# Reading substitutions in a minibinder against exodeoxyribonuclease 10

The target is exodeoxyribonuclease 10 from Eubacteriales.

Target sequence: MNYVALDFETANHSRASICSVGIAVVENGNIVERESWLVRPPDLYFHPFFTRIHGITAEDVIDKPDFKELWHSTLKDYLIGKTVIAHNAAFDINVLRNTLNQYLIPHPRLTYQCSVVIAKKTWPGLGSYKLNNLAKRFGISFKHHDAAEDALACAKIVLEAGVTLGTRSFNELVNKLYINVKDFAI

Starting binder, the first reference: QNIKDKIIKYEGTDYLLVRENGIFMMFSSDSEDGDTDEEITDYKKAARIYGKKYKVPESILAKVFKSLQ

Folding the sequences together gives this model.
């Protein structure tokens, strides 16, 4: 099992308004790294709706790198050439695409899949596939509204799917579920 | 920049309804943000699509989305 779990928090409705990034790196079925970064969005407009969800304000990010700086210094090396997992991945993938476009950064080669899709196929008929409810179900300690904690919970859920299905690689997992990874670069 | 938005509450959950540059969007406070690849420019269509997605009555959403025009 080799993949990177990814979570974004956004300051407002813009898909390019990333204010926090969280990752968890899975190598050979083990979580080997966990990181998070606060990010300064293109403008400092934090809509109260989003701040109530994640607790991040303009004051928290005013002195932080923007996404372009974070991407080139650090984040690209975690994602290029990797399998990326996100909980409701269409949201995070749209956020990544729009943010790269905002900063005129070429789309990297990577593949992705959704941990909700994986969970629904592994454990059909649950009442909820929300990240916090799945984490609670598997006894995963979870600090709400923290990008690193969200990414970590996402990574652990996919590891749990691998255990449930008796699979040793991410390719075995998606094959057993009759799903495909998706290409990010078009 | 032509942005209008409104927060509503339905069955204990807060939702943000947005119109930006003629495109309608909707977000939920419970962190289960939906995807949409389609740019929705009709308020009735937005109410139908997001009403199904979040299980919020289409009539409630249509009234709010219409008010953002």
């Amino acid at each position: 099992m080799n993949y990177v779990a990814l979570d974004f928090e956004t300051a407002n409705h813009s898909r390019a308004s990333i204010c926090s990034v969280g990752i968890a790196v899975v190598e050979n079925g083990n979580i080997v790294e966990r990181e998070s970064w606060l990010v300064r969005p293109p403008d400092l407009y934090f809509h109260p709706f989003f701040t109530r969800i994640h607790g991040i304000t303009a004051e928290d990010v005013i002195d932080k790198p923007d996404f372009k700086e974070l991407w080139h210094s650090t984040l690209k090396d975690y994602l290029i050439g990797k399998t990326v997992i996100a909980h409701n991945a269409a949201f995070d993938i749209n956020v990544l695409r729009n943010t790269l476009n905002q900063y005129l950064i070429p789309h990297p080669r990577l593949t992705y899949q959704c941990s909700v899709v994986i969970a629904k196929k592994t454990w059909p008929g649950l009442g909820s596939y929300k990240l916090n409810n799945l984490a609670k179900r598997f006894g995963i300690s979870f600090k709400h509204h923290d990008a690193a904690e969200d990414a970590l919970a996402c990574a652990k859920i996919v590891l749990e799917a691998g255990v449930t299905l008796g699979t040793r690689s991410f390719n075995e997992l998606v094959n057993k579920l009759y799903i495909n990874v998706k290409d990010f670069a078009i | 920049q032509n942005i209008k938005d409104k927060i509503i509450k339905y069955e204990g959950t807060d939702y943000l309804l947005v119109r930006e540059n003629g495109i309608f969007m909707m977000f939920s406070s419970d962190s289960e943000d939906g995807d949409t690849d389609e740019e929705i420019t009709d308020y009735k269509k937005a109410a139908r699509i997001y009403g199904k997605k979040y299980k919020v009555p289409e009539s409630i959403l249509a009234k709010v989305f219409k008010s953002l025009q």

Every structure and outcome here is a computed prediction, untested by experiment.

## 1. D14K

What does D14K, a charge reversal in the binder's second strand, do? Predicted affinity falls. The aspartate only grazes target F49 and R52, while the lysine puts a positive charge near that arginine. Repulsion is the likely cost, and D14 stays.

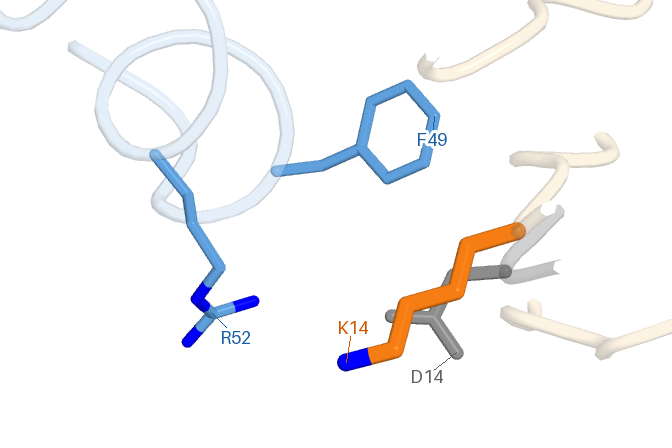
D14K beside target F49 and R52, with the old side chain gray, the new one orange and target residues blue. Dashes in these pictures mark polar contacts in a single prediction; the description keeps to bonds found in a majority of the models.

## 2. F27Q

How does F27Q, in the third strand, fare? This variant is expected to be a much weaker binder. The phenylalanine rests against target H13, F49 and F50, whereas glutamine keeps only F50. Losing a ring among rings probably outweighs the new contacts from binder D14 to target R52 and binder D35 to target F91. F27 remains.

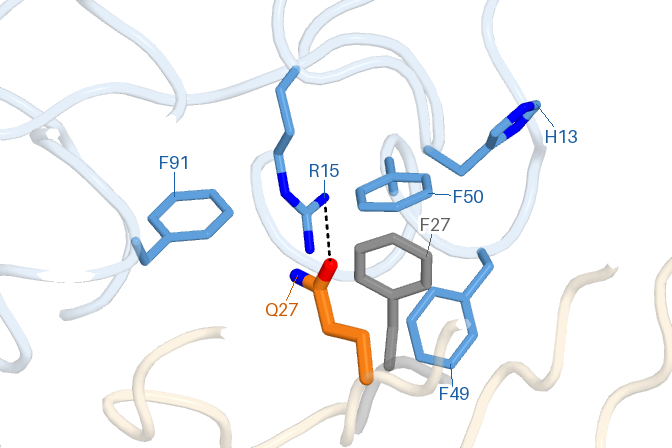
F27Q among target H13, R15, F49, F50 and F91.

## 3. D33L

What follows when D33L puts a hydrophobic side chain in the loop after the third strand? Predicted affinity holds about steady, so the reference stands. Aspartate brushes target N88 and F91, and leucine merely brushes F91, apparently burying too little surface to matter.

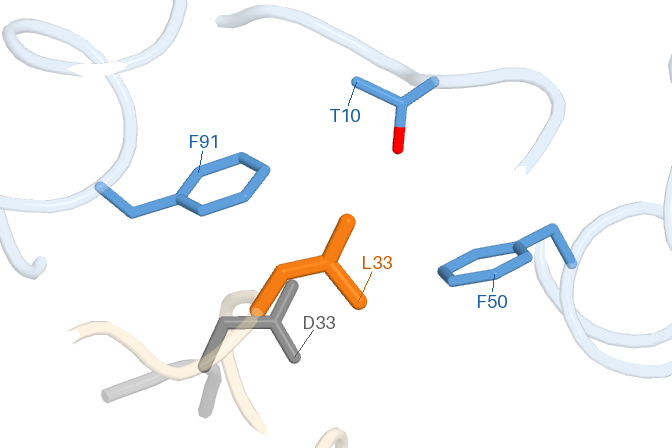
D33L with target T10, F50 and F91.

## 4. I3V

What comes of trimming one carbon from the first strand with I3V? Predicted affinity rises, and this variant becomes the reference. Both side chains lie against target H13. Binder D14 gains a salt bridge to target R52, but that bridge also appears with D33L without benefit, so the contacts leave the gain unexplained.

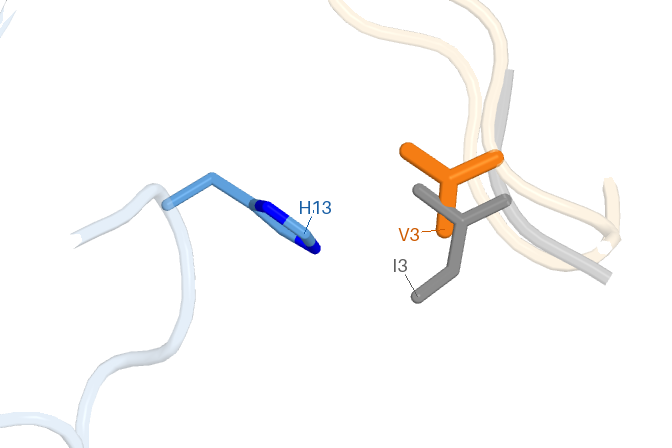
I3V next to target H13.

## 5. F27K

How does the third strand respond to F27K? Predicted affinity falls sharply, and the substitution is dropped. In the reference, F27 meets target H13, R15, F49 and F50; with lysine, the binder cannot be placed reliably. A positive charge plausibly suits neither the aromatic rings nor the nearby arginine.

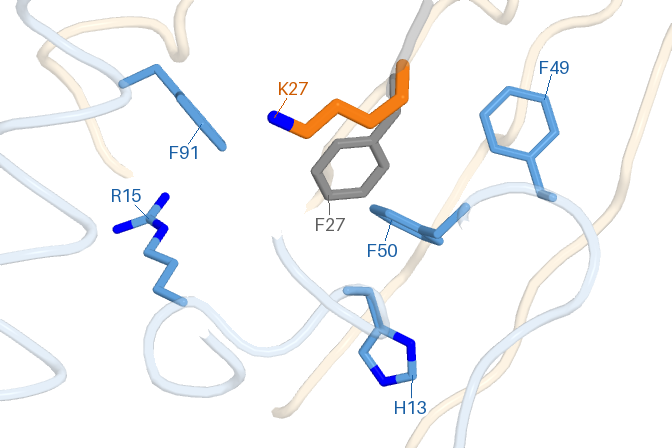
F27K with target H13, R15, F49, F50 and F91.

## 6. D35K

What happens when D35K reverses a loop charge? The result is expected to be a weaker binder, so D35 stays. The aspartate forms a salt bridge with target R15, while lysine finds no lasting partner, perhaps because the arginine repels it.

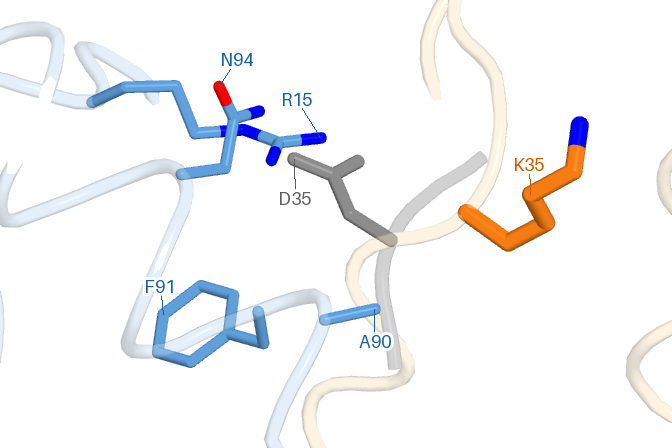
D35K with target R15, A90, F91 and N94.

## 7. G34D

Does giving the neighboring loop glycine a side chain, through G34D, change anything? Predicted affinity is essentially unchanged, and the reference is kept. A glancing contact with target F91 gives way to an equally faint one with target N88, suggesting a peripheral position.

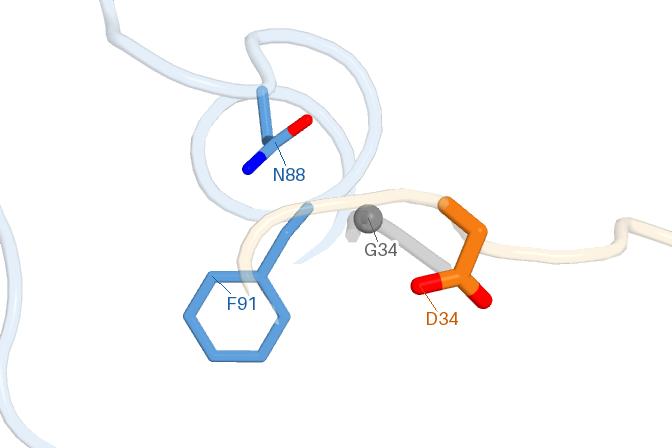
G34D near target N88 and F91.

## 8. T13L and E20D

What do T13L and E20D, both in the second strand, do together? The variant is expected to be a stronger binder and takes over as the reference. T13 has no persistent target contact, while leucine just reaches target K130. The shorter acid at binder position 20 preserves both packing and a hydrogen bond with target H13. These small differences offer no clear explanation, and neither substitution can be credited alone.

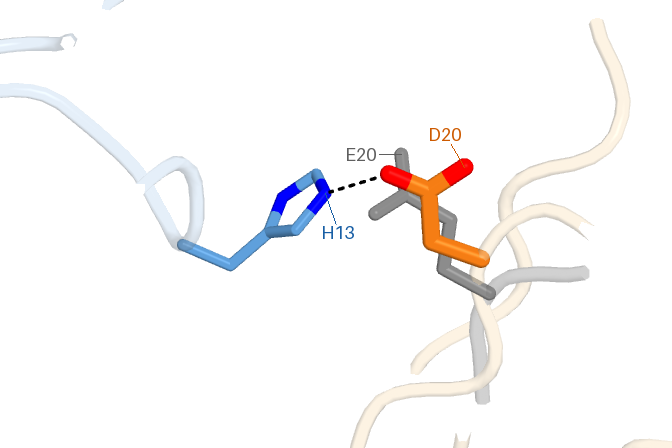
E20D beside target H13.

## 9. E32N

What is the effect of E32N, which swaps a loop acid for a shorter amide? Predicted affinity stays about level, and E32 is retained. Glutamate lies along target K130 and hydrogen-bonds to its backbone, while its own backbone bonds to target N88. Asparagine instead bonds to target E9 and leans on F91, as binder D33 settles against target N88. The two arrangements may be worth about the same.

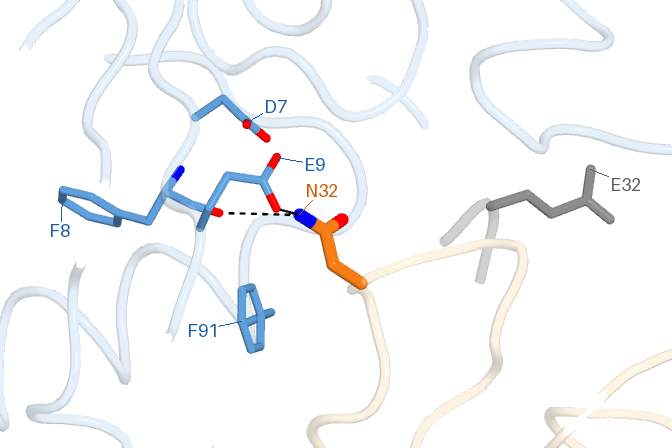
E32N near target D7, F8, E9 and F91, with the old binder overlaid on the new pose.

## 10. Y15I, F27W and E32W

How do the strand substitutions Y15I and F27W combine with E32W in the loop? Predicted affinity falls, and none is kept. Binder position 15 still skims target F49, and W27 keeps the phenylalanine's partners. W32 gives up target K130 for F50, I53, H54 and F91, retaining the backbone bond to target N88. Wider contact is therefore no guarantee of improvement, though the cost cannot be assigned to one substitution.

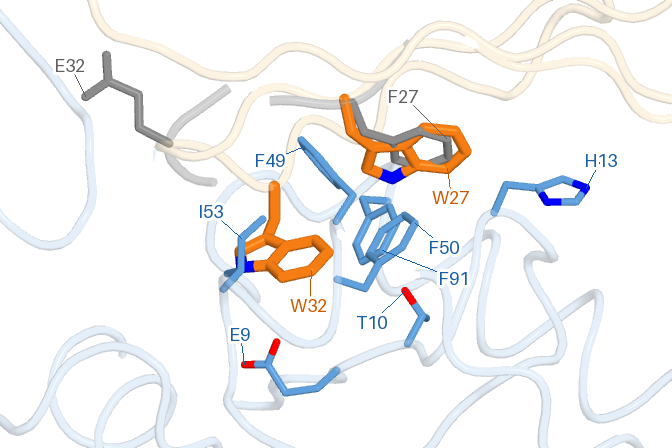
E32W and F27W near target H13, F49, F50, I53 and F91, with the old binder overlaid on the new pose.

## 11. L16W, D30Y and D35F

What if L16W in the second strand and D30Y and D35F in the loop all add rings? A far weaker binder is expected, leaving the reference in place. W16 adds target H13 to the leucine's partners, H47, F49 and F50. Y30 loses the salt bridge to target K130 and scarcely reaches H145, while F35 trades the bridge to target R15 for packing on R15 and H13. Binder E32 also loses its backbone bond to target N88. Lost polar contacts, crowding or both could be responsible.

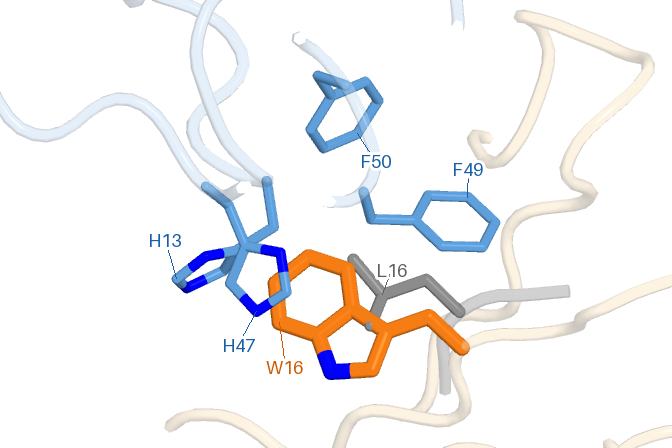
L16W among target H13, H47, F49 and F50.

## 12. D5E, V18I and D35I

Where do D5E and V18I in the strands, plus D35I in the loop, lead? Predicted affinity hardly moves, and the reference stands. E5 keeps the hydrogen bond to target H47 and adds packing, while I18 stays on target H13. I35 touches target R15 and F91 without a salt bridge. Elsewhere, binder D33 gains target F91, binder F27 loses target F49, and binder E32 loses its backbone bond to target N88. Gains and losses may cancel, so the charge at position 35 seems dispensable in this combination.

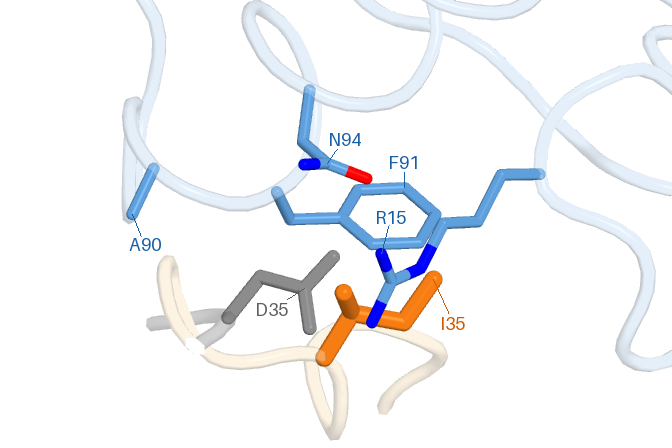
D35I with target R15, A90, F91 and N94.

## 13. F27L and D33N

How does F27L in the third strand fare alongside D33N in the loop? This pair is expected to make a weaker binder and is set aside. Leucine holds target F49 and F50 but loses H13, while binder position 33 grazes target N88 either way. The missing ring is the likelier cause, given the other substitutions at position 27, but this variant does not isolate it.

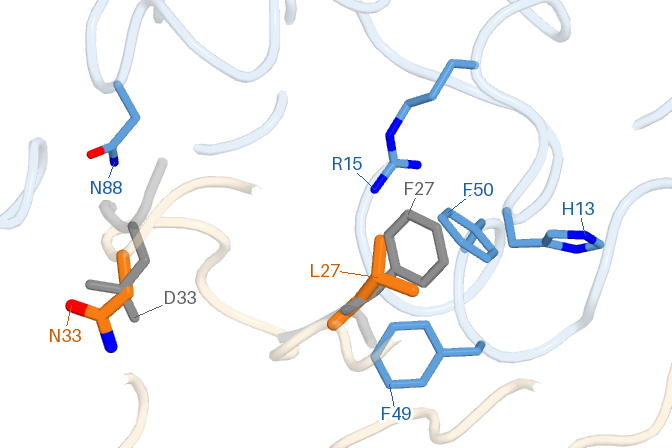
F27L and D33N with target H13, R15, F49, F50 and N88.

## 14. D5E, D33N and E39D

What about D5E in the first strand with the loop substitutions D33N and E39D? Predicted affinity rises, and all three enter the reference. E5 maintains the hydrogen bond to target H47, and N33 exchanges a faint touch on target N88 for packing against F91. D39 forms a salt bridge with target R15, where E39 has no stable contact. These additions may outweigh the lost backbone bond from binder E32 to target N88, although the credit belongs to the set.

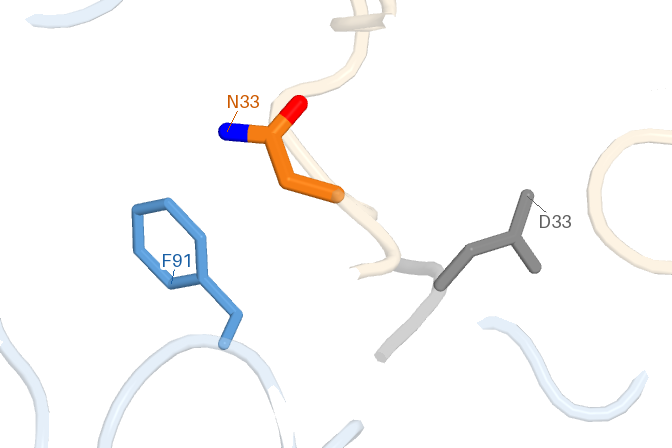
D33N beside target F91, with the old binder overlaid on the new pose.

## 15. Y15E

What does Y15E do in the second strand? Predicted affinity drops steeply, so Y15 stays. Tyrosine makes only marginal contact with target F49, yet the glutamate variant has no dependable bound arrangement. That contact cannot readily explain the loss; the ring may instead support the binder's own fold.

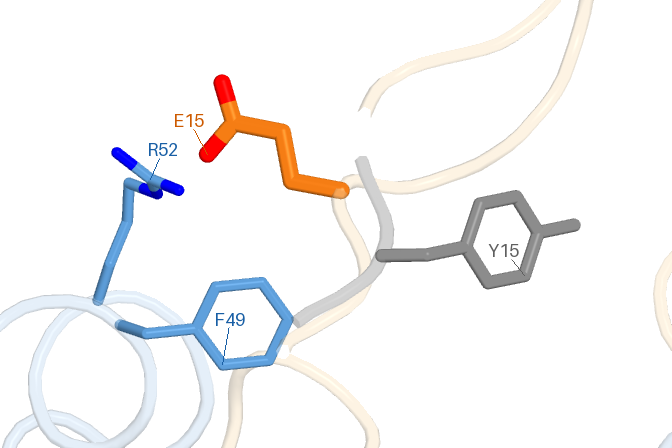
Y15E near target F49 and R52, with the variant overlaid on the earlier design's pose.

## 16. D20E, N33D and D37L

What results when D20E and N33D restore two starting residues and D37L alters the loop? The variant is expected to bind more weakly and is not adopted. E20 keeps the same contacts with target H13, while D33 shifts from target F91 to N88. L37 rests on target A90, which the aspartate only brushes along with K182, but binder D35 loses its own hold on A90. The loop may fit less well overall, with no single cause separable.

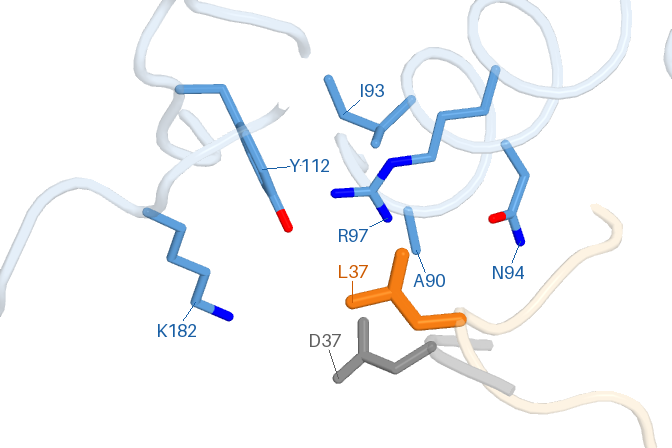
D37L with target A90, I93, N94, R97, Y112 and K182.

## 17. L16E

How does the second strand take L16E? Predicted affinity falls a long way, and L16 is kept. Leucine nestles against target F49 and F50, whereas the glutamate variant yields no trustworthy placement. Burying a carboxylate against two phenyl rings would probably strip its water without supplying a polar partner.

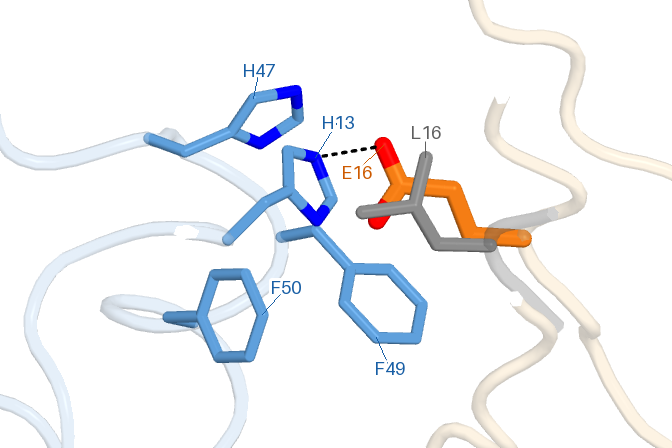
L16E with target H13, H47, F49 and F50.

## What the predictions favor

The best design is variant 14, which carries I3V, D5E, T13L, E20D, D33N and E39D and is expected to be a much stronger binder than the start.

Its sequence: QNVKEKIIKYEGLDYLLVRDNGIFMMFSSDSENGDTDEDITDYKKAARIYGKKYKVPESILAKVFKSLQ

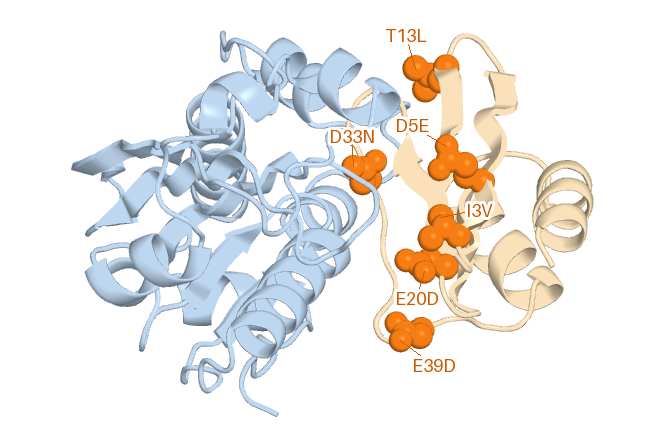
The whole final complex, with the target pale blue, the binder pale orange and side chains that differ from the start as orange spheres.

The predictions favor a hydrophobic center, with binder L16 and F27 against target F49 and F50. Phenylalanine at 27 also reaches target H13 and F91, and every variant replacing it fares worse. Around target H13, the best design places nonpolar V3, V18 and M25 and a hydrogen-bonding D20.

At the edges, the favored pattern pairs binder acids with target bases: D14 with R52, D30 with K130, and D35 and D39 with R15. Binder E5 and E32 hydrogen-bond to target H47 and N88, respectively, while the neutral binder N33 lies against target F91.

The predictions argue against lysine at binder positions 14 and 35, glutamine or lysine at 27, and glutamate at 15 or 16. They also disfavor both combinations that add several bulky rings, even though those rings reach new target residues.